# Mutating an antibody Fv against a DUF4189 domain-containing protein

The target is a DUF4189 domain-containing protein from Microcoleaceae.

Target sequence: MKTISFFSLVIGTSTTVFLATPAFADWAAIAYSRTSGRHGAVAERSTSQEAAKSAINTCGKADCEVIAIDNTACIAVAADRNGTVGAASHPKWASDAAKMAVSNCNRTAKGYCQVISSICSNGGSSR

Starting Fv, numbered sequentially along each chain: VH: DVQLQESGPGLVKPSQSLSLTCTVTGYPKQYIDVENWIRQFPGNELEWMGYITLSGSAAYNPSLKSRISITRDTSKNQFFLQLNPVTTEDTATYYCARSGIIPFMFGYWGQGTLVTVSA VL: DIKMTQSPSLMSASPGEKVTMTCSASSSRGLQYWYQQKPRSSPKPWIYLASLLNSGVPARFSGSGSGTSYSLTISSMEAEDAATYYCQQGDKKSSTFGAGTKLEIK

Modelled complex:
Amino acid sequence: MKTISFFSLVIGTSTTVFLATPAFADWAAIAYSRTSGRHGAVAERSTSQEAAKSAINTCGKADCEVIAIDNTACIAVAADRNGTVGAASHPKWASDAAKMAVSNCNRTAKGYCQVISSICSNGGSSR
Amino acid sequence: DVQLQESGPGLVKPSQSLSLTCTVTGYPKQYIDVENWIRQFPGNELEWMGYITLSGSAAYNPSLKSRISITRDTSKNQFFLQLNPVTTEDTATYYCARSGIIPFMFGYWGQGTLVTVSA
Amino acid sequence: DIKMTQSPSLMSASPGEKVTMTCSASSSRGLQYWYQQKPRSSPKPWIYLASLLNSGVPARFSGSGSGTSYSLTISSMEAEDAATYYCQQGDKKSSTFGAGTKLEIK
């Protein structure tokens, strides 16, 4: 689906129809702090670097690190209280990514992993 | 915590098969293991060769696709590289490396093993 | 196919000098990384996702860039920073390394 964007300014000018822009804002990222349990999740960013920085900034702790990043799928992160993390992606559904992230996390942890966040590359929270 | 160690013969003759083993010890606090082979030629150029996932799905650099096989034995925490046939141009230091949740972020590397292909 | 071009191939710097090396990629859709390698050692992850320092990397290092153009900067050269630096980009199916920049201490 092509995105049409408007660049025209408001005062004294015509509205410009933005033609044929690719989906340039499709990066999503999730950052997590293993010490505090805080997270940051962002979507619809134009670059992977912007998504990663924004996720870390939203996470808001010195030990925040990007755990998942993608531009074509839904991503999810799960963790237990001991700092074990898991992640997953799913092409369509944030809820399925979340289930897979918990399963992946529990393969290392003692079975108490919970979803931290899920988000899709085209925006929005879990389904 | 996680260590990777390459093993196998250091000398292989042209037209024969190169077989290497990577043994993984230790456990990360992070589940999702994608095991990779990467080689470094005598001129220091690095080439990603391929990976295998925990489920056994493998992917290969297209330049190697007809000659490479990567397999694993999860019961021994080992994964394997076969390259067949080899030529002198396959002389390189071979690394196993682990990427995790973030694709192709090679966070853990073995020490590397030199393989010389020579008559 | 991702093609990576690193520049320069070789450079020298005195202690305290600012160092900048560059990497360009033929694709703007990949994830970009930097590795440090010293003689007789395997590459070490150094900078990930273009700009995030790996654990233990000194704060004098920084990475920047997006799309097809990236750089690694050392704000003040130290002798221990002498090494070869590789950029790398991966997409969903493959990964490619640059040819490396060898950084020497004067």
């Amino acid at each position: 689906m092509k995105t049409i964007s408007f660049f025209s300014l408001v005062i004294g000018t015509s509205t410009t129809v933005f033609l044929a822009t690719p989906a340039f804002a499709d990066w999503a990222a999730i950052a997590y702090s293993r010490t505090s349990g805080r997270h940051g999740a962002v979507a619809e960013r134009s670059t992977s670097q912007e998504a990663a920085k924004s996720a870390i900034n939203t996470c808001g702790k010195a030990d925040c690190e990007v755990i998942a990043i993608d531009n074509t799928a839904c991503i999810a992160v799960a963790a237990d209280r001991n700092g074990t993390v898991g992640a997953a992606s799913h092409p369509k559904w944030a809820s399925d990514a979340a289930k897979m992230a918990v399963s992946n996390c529990n393969r290392t942890a003692k079975g108490y992993c919970q979803v931290i966040s899920s988000i899709c590359s085209n925006g929005g929270s879990s389904r | 915590d996680v260590q990777l160690q390459e093993s196998g013969p250091g000398l292989v003759k042209p037209s024969q098969s190169l077989s290497l083993t990577c043994t993984v010890t230790g456990y990360p606090k992070q589940y999702i293991d994608v095991e990779n082979w990467i080689r470094q030629f005598p001129g220091n150029e690095l080439e990603w060769m391929g990976y295998i996932t925990l489920s056994g799905s493998a992917a290969y650099n297209p330049s190697l696709k007809s000659r490479i096989s990567i397999t694993r034995d999860t019961s021994k925490n080992q994964f394997f590289l076969q390259l067949n046939p080899v030529t002198t141009e396959d002389t390189a230091t071979y690394y196993c490396a682990r990427s995790g949740i973030i694709p192709f972020m090679f966070g853990y590397w073995g020490q590397g093993t030199l393989v010389t292909v020579s008559a | 196919d991702i093609k990576m071009t690193q520049s320069p191939s070789l450079m020298s710097a005195s202690p305290g000098e600012k160092v900048t090396m560059t990497c360009s990629a033929s694709s703007s859709r990949g994830l970009q990384y930097w590795y440090q390698q010293k003689p007789r050692s395997s590459p070490k992850p150094w900078i990930y996702l273009a700009s995030l320092l790996n654990s233990g990397v000194p704060a004098r290092f920084s990475g920047s860039g997006s799309g097809t153009s990236y750089s690694l900067t050392i704000s003040s050269m130290e002798a221990e920073d002498a090494a070869t630096y590789y950029c790398q980009q991966g997409d969903k199916k493959s990964s490619t390394f640059g040819a490396g920049t060898k950084l020497e201490i004067k």

All structures and binding outcomes here are computer predictions, not measurements.

## Round 1: heavy-chain Ile102Leu and light-chain Leu52Ile

Judged against the baseline, initially the starting Fv, heavy-chain Ile102Leu with light-chain Leu52Ile confers greatly diminished predicted binding. In CDR-H3, Ile102 rests on target strand residues Val66, Ile67 and Ile69, whereas leucine reaches only Val66. In CDR-L2, the new isoleucine only grazes target Ile56. Both swaps preserve size and hydrophobicity, so shape probably matters.

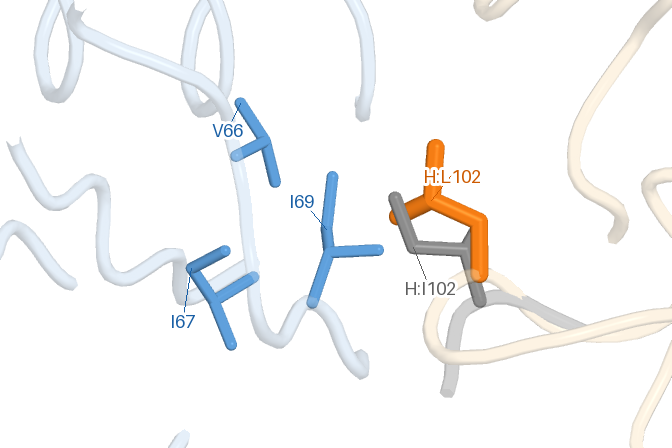
Heavy-chain Ile102Leu beside target Val66, Ile67 and Ile69, with the old side chain gray, the new one orange and target residues blue. Here and below, any dashes link polar atoms that lie close in one sampled model; the discussion ignores those that don't recur across predictions.

## Round 2: heavy-chain Lys29Ser and light-chain Leu49Tyr

Following heavy-chain Lys29Ser and light-chain Leu49Tyr, the target is predicted to be bound far less well. In CDR-H1, Lys29 hydrogen-bonds to target Asn82 and pairs backbones with target Val85; serine does neither. In CDR-L2, tyrosine keeps target Ala52 and Val66 but trades Ile69 for Gln49. Either mutation could be responsible.

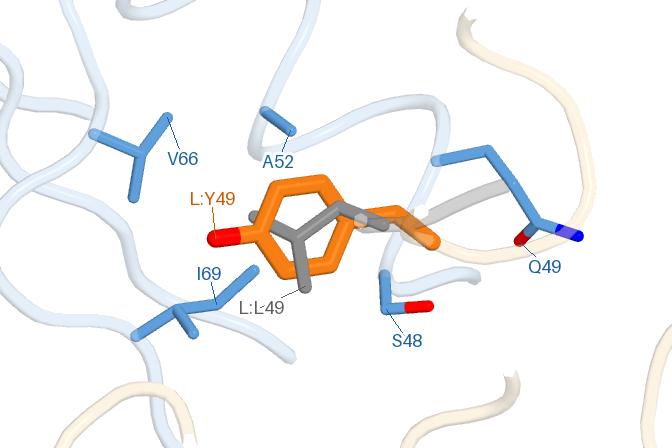
Light-chain Leu49Tyr among target Gln49, Ala52, Val66 and Ile69.

## Round 3: light-chain Leu52Ile

Tested alone, light-chain Leu52Ile loosens the predicted hold on the target. Leucine lies against Ile56 on a target helix, while isoleucine only brushes it and Ala52. Branching nearer the backbone probably fits this surface less well. The smaller loss suggests that heavy-chain Ile102Leu also hurt in round 1.

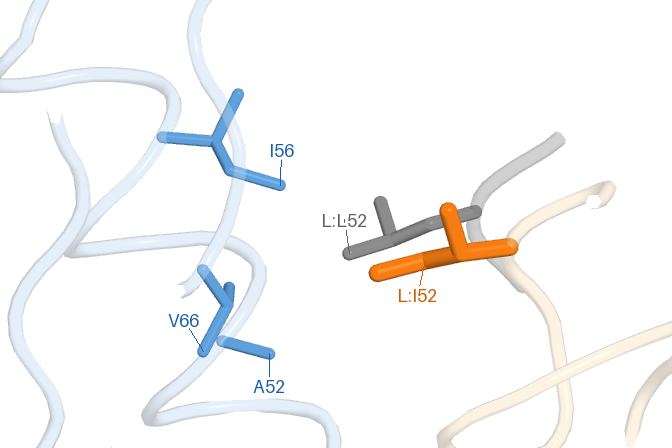
Light-chain Leu52Ile near target Ala52, Ile56 and Val66.

## Round 4: light-chain Arg29Val

The light-chain Arg29Val variant is expected to lose affinity. This CDR-L1 arginine forms a salt bridge with target Asp26, and short, uncharged valine finds no lasting partner. Contacts also shift elsewhere, with heavy-chain Tyr31 losing its backbone bond to target Val85, so the salt bridge may be only part of the explanation.

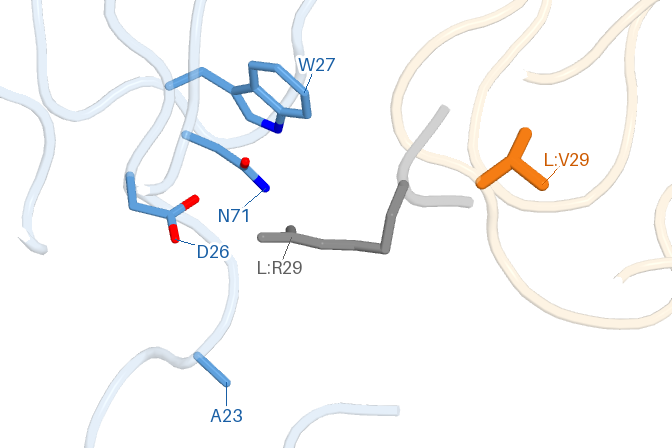
Light-chain Arg29Val near target Asp26, Trp27 and Asn71.

## Round 5: light-chain Arg29Thr and Leu31Gln

Light-chain Arg29Thr with Leu31Gln confers much weaker predicted binding than the baseline. No reliable pose emerges, so the new contacts are unknown. Threonine cannot form the salt bridge to target Asp26, and polar glutamine may be a poor substitute for a leucine lying against target Trp27 and Ile69.

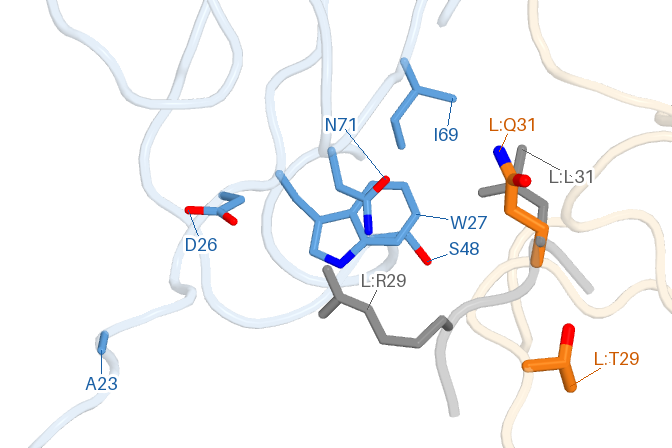
Light-chain Arg29Thr and Leu31Gln with target Asp26, Trp27 and Ile69.

## Round 6: heavy-chain Ile32Gln

After heavy-chain Ile32Gln, the target is predicted to be bound about as well as before. This CDR-H1 isoleucine has no stable contact, whereas glutamine meets target Ala88 and hydrogen-bonds to Ser89. However, heavy-chain Lys29 and Gln30 lose their bonds to target Asn82 and Arg34, so gains and losses may cancel. The baseline stays.

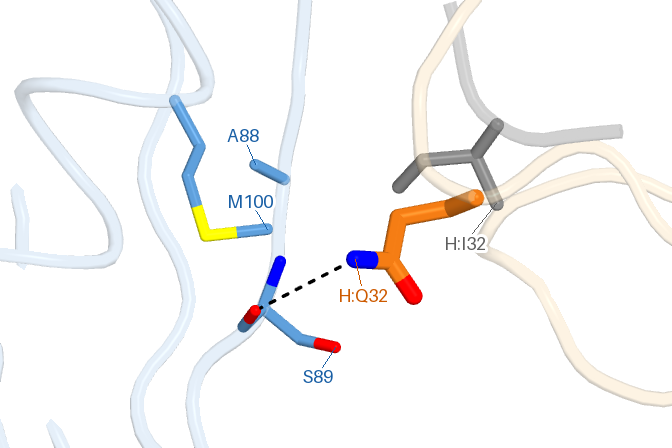
Heavy-chain Ile32Gln near target Ala88 and Ser89, with the old binder overlaid on the new pose.

## Round 7: heavy-chain Tyr31Ile and Ile32Lys

The change is heavy-chain Tyr31Ile with Ile32Lys, and the modelled hold is much looser. Tyr31 pairs backbones with target Val85 and leans on target helix residues Asn104 and Arg107, hydrogen-bonding to the latter. Isoleucine retains only Asn104, while the lysine merely skims the target. Disturbed CDR-H1 backbone pairing is a plausible cause, though neither mutation is isolated.

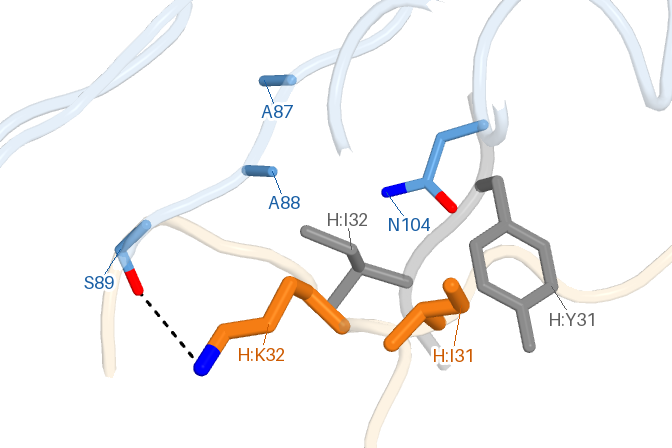
Heavy-chain Tyr31Ile and Ile32Lys near target Ala87, Ser89 and Asn104, with the old binder overlaid on the new pose.

## Round 8: heavy-chain Ile32Val

The heavy-chain Ile32Val variant is expected to roughly keep the baseline's affinity. Valine picks up a contact with target Ala87, while heavy-chain Gln30 loses its bond to target Arg34. With isoleucine, glutamine and valine faring alike, this position seems to contribute little, and the mutation is not kept.

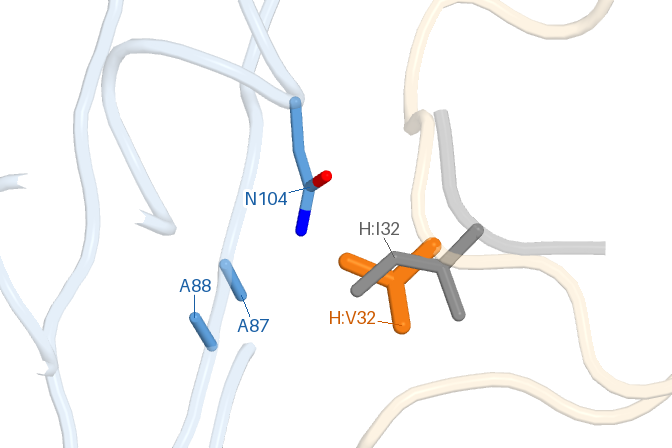
Heavy-chain Ile32Val beside target Ala87, Ala88 and Asn104.

## Round 9: heavy-chain Lys29Leu and light-chain Arg29His

Against the baseline, heavy-chain Lys29Leu with light-chain Arg29His sharply diminishes predicted binding. Leucine loses the bonds to target Asn82 and Val85, and histidine gives up the Asp26 salt bridge for glancing contact with target Trp27 and Asn71. As in round 2, replacing the lysine coincides with heavy-chain Tyr31 also releasing target Val85, hinting that it supports the loop's placement.

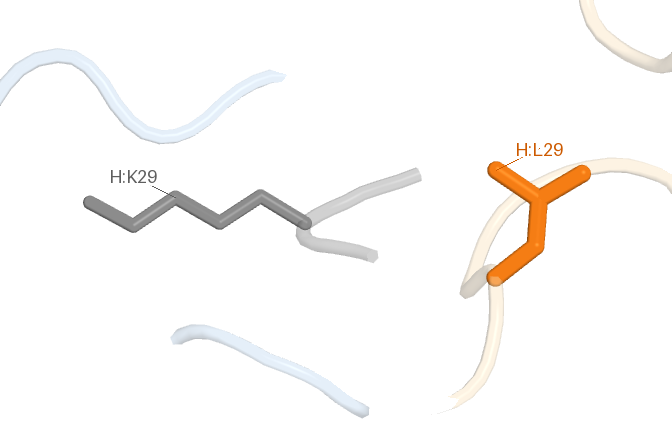
Heavy-chain Lys29Leu, with the old binder overlaid on the new pose and no target residue close enough to draw.

## Round 10: heavy-chain Ile32Gln and light-chain Gly30Asp

Following heavy-chain Ile32Gln and light-chain Gly30Asp, the target is predicted to be bound better, and both mutations enter the baseline. The CDR-L1 glycine hardly reaches target Ser48. Aspartate settles against target Trp27 and Thr47 and hydrogen-bonds with Ser48, including its backbone, as suits a short acidic side chain near a helix's start.

The glutamine makes no steady contact here and was neutral alone, so aspartate probably supplies the gain. Light-chain Tyr48 also gains a bond to the target Val66 backbone. The light-chain Arg29 salt bridge disappears, suggesting that it is dispensable in this setting.

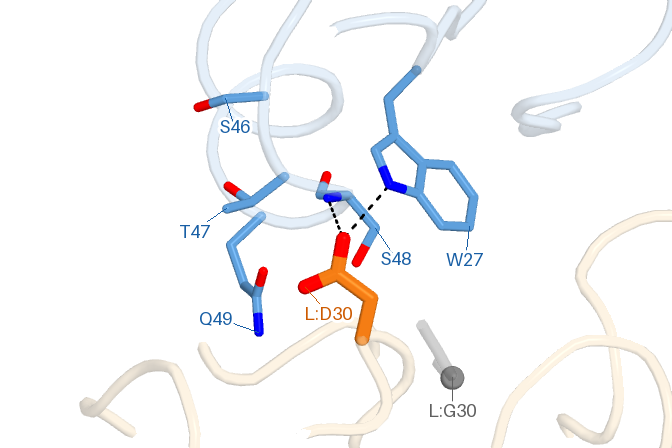
Light-chain Gly30Asp beside target Trp27, Thr47 and Ser48.

## Round 11: light-chain Asp30Gln and Ser51Lys

With light-chain Asp30Gln and Ser51Lys, the computed hold becomes far looser. Longer, neutral glutamine loses the aspartate's hydrogen bonds and only grazes target Ser48. In CDR-L2, lysine exchanges faint contact with target Lys53 for faint contact with Gln49. The lost bonds probably matter, but a positive charge near target Lys53 could also hurt.

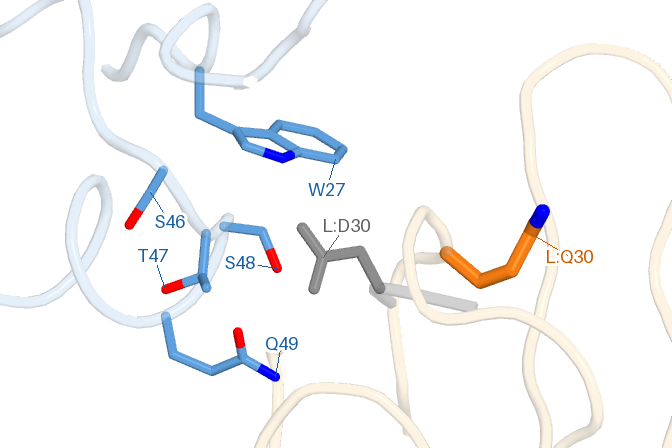
Light-chain Asp30Gln beside target Trp27, Thr47 and Ser48.

## Round 12: heavy-chain Ile101Ser

The heavy-chain Ile101Ser variant is predicted to gain affinity and becomes the baseline. In CDR-H3, isoleucine covers target Ala68, Ala87, Ala88 and Ser89. Serine keeps only Ala68 but adds a backbone-to-backbone hydrogen bond with target Ile69. A smaller side chain probably lets the loop approach that strand, outweighing the lost packing.

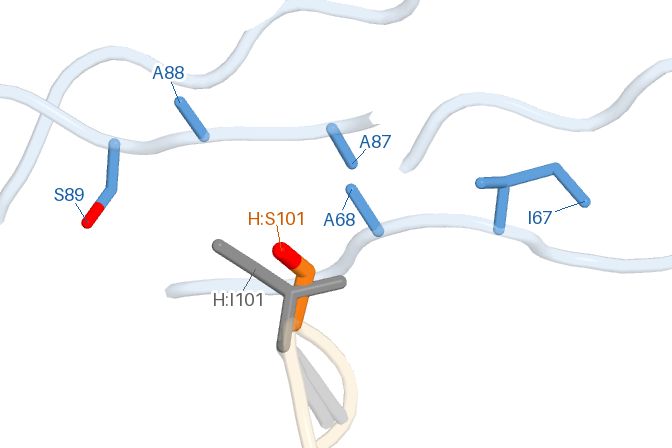
Heavy-chain Ile101Ser near target Ala68, Ala87, Ala88 and Ser89.

## Round 13: heavy-chain Tyr31Gly and light-chain Leu31Phe

Together, heavy-chain Tyr31Gly and light-chain Leu31Phe confer essentially no change in predicted binding and are not kept. Glycine gives up target Asn104 and Arg107 but, unlike isoleucine in round 7, preserves the Val85 backbone bond. Phenylalanine keeps target Trp27 and adds Ser48. The backbone bond may matter more than the tyrosine ring, although phenylalanine could be masking a loss.

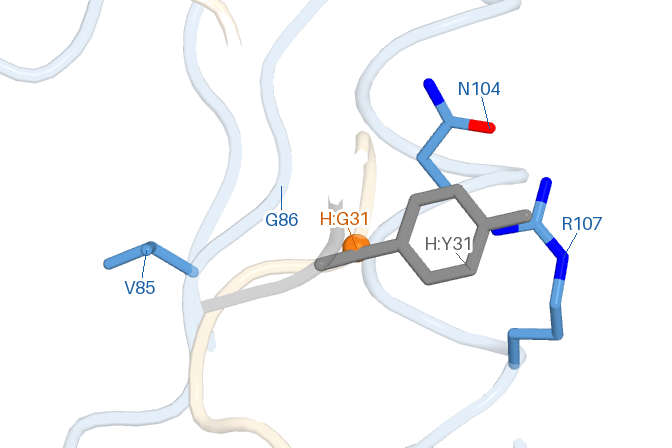
Heavy-chain Tyr31Gly near target Val85, Asn104 and Arg107.

## Round 14: light-chain Leu49Trp and Ser51Lys

After light-chain Leu49Trp and Ser51Lys, the target is expected to be bound far worse. The pose is too uncertain to read. Leucine fits against target Ala52, Val66 and Ile69, where tryptophan may be too bulky, as tyrosine may have been. Yet Ser51Lys also appears in round 11's loss, so the blame cannot be assigned.

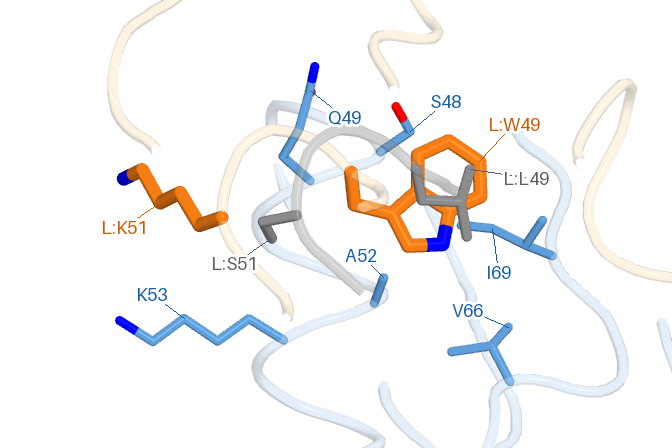
Light-chain Leu49Trp and Ser51Lys with target Ala52, Lys53, Val66 and Ile69.

## Round 15: heavy-chain Ser101Gly and Gly107Lys

Heavy-chain Ser101Gly with Gly107Lys tightens the predicted hold, and both are carried forward. Glycine drops target Ala68 but retains the Ile69 backbone bond. The lysine, also in CDR-H3, comes just within reach of target Glu65, where the old glycine had no contact. Heavy-chain Asp33 gains a bond to target Asn104. Added flexibility or charge attraction could help, but their shares are unknown.

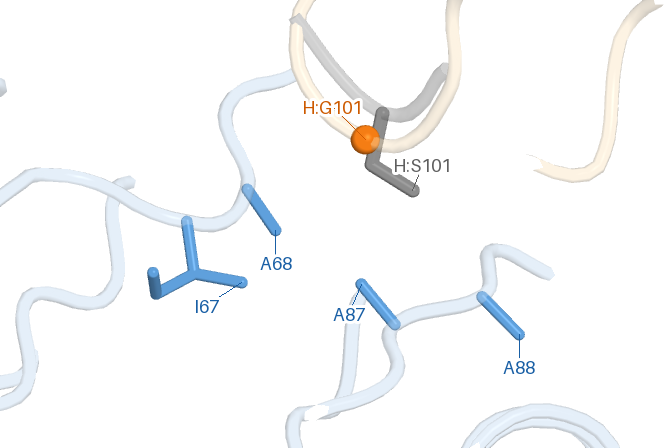
Heavy-chain Ser101Gly near target Ile67, Ala68 and Ala87.

## Round 16: heavy-chain Tyr31Trp and Leu54Ser

The variant with heavy-chain Tyr31Trp and Leu54Ser is predicted to keep about the same affinity, leaving the baseline unchanged. Tryptophan reproduces tyrosine's contacts with target Val85, Asn104 and Arg107. In CDR-H2, serine loses leucine's contact with target Arg107, and the bond from heavy-chain Asp33 to target Asn104 disappears, apparently at little net cost.

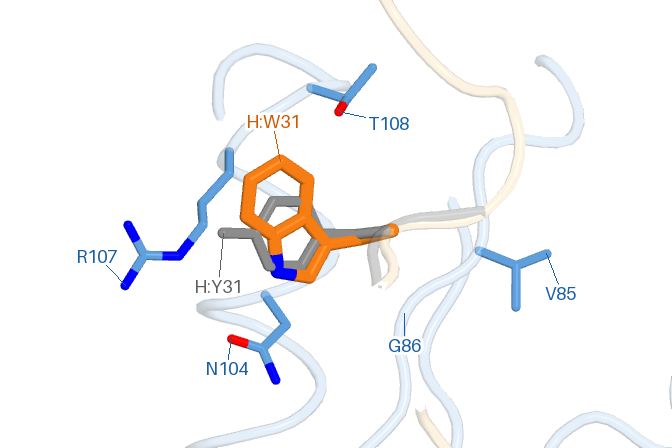
Heavy-chain Tyr31Trp beside target Val85, Asn104 and Arg107.

## The best design

The round 15 design is best overall, with a confidently modelled interface and far better predicted binding than the start. It carries heavy-chain Ile32Gln, Ile101Gly and Gly107Lys, plus light-chain Gly30Asp.

Final sequence: VH: DVQLQESGPGLVKPSQSLSLTCTVTGYPKQYQDVENWIRQFPGNELEWMGYITLSGSAAYNPSLKSRISITRDTSKNQFFLQLNPVTTEDTATYYCARSGGIPFMFKYWGQGTLVTVSA VL: DIKMTQSPSLMSASPGEKVTMTCSASSSRDLQYWYQQKPRSSPKPWIYLASLLNSGVPARFSGSGSGTSYSLTISSMEAEDAATYYCQQGDKKSSTFGAGTKLEIK

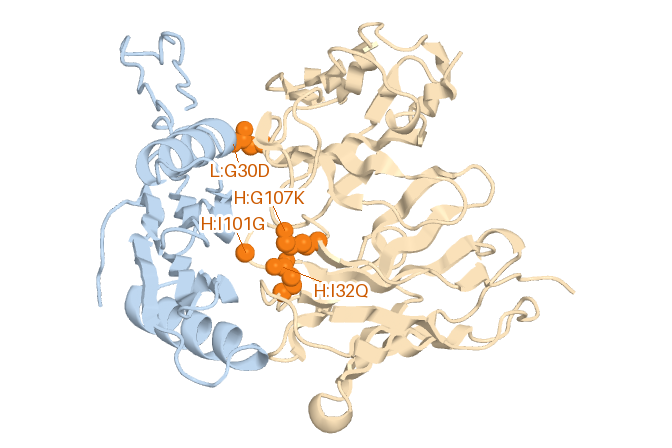
The final complex, with the target pale blue, the binder pale orange and side chains differing from the start as orange spheres.

## What this target wants from a binder

The predictions favor backbone pairing with the target's strands. Heavy-chain Lys29 and residue 31 bond to target Val85, and position 31 appears to accept tyrosine, tryptophan or glycine while that bond survives. A small residue at heavy-chain 101, serine or glycine, pairs with target Ile69.

They also favor well-fitted aliphatic side chains on target Ala52, Ile56, Val66, Ile67 and Ile69, supplied by heavy-chain Ile102 and light-chain Leu49 and Leu52. By target Trp27, they favor a hydrophobic residue at light-chain 31 and an aspartate at light-chain 30 that bonds to target Ser48.

The clearest single mutations to avoid are light-chain Leu52Ile and, at least in the starting Fv, Arg29Val. Evidence from paired mutations also argues against replacing heavy-chain Lys29 or Ile102, and against an aromatic at light-chain 49, lysine at light-chain 51, or glutamine at light-chain 30 or 31.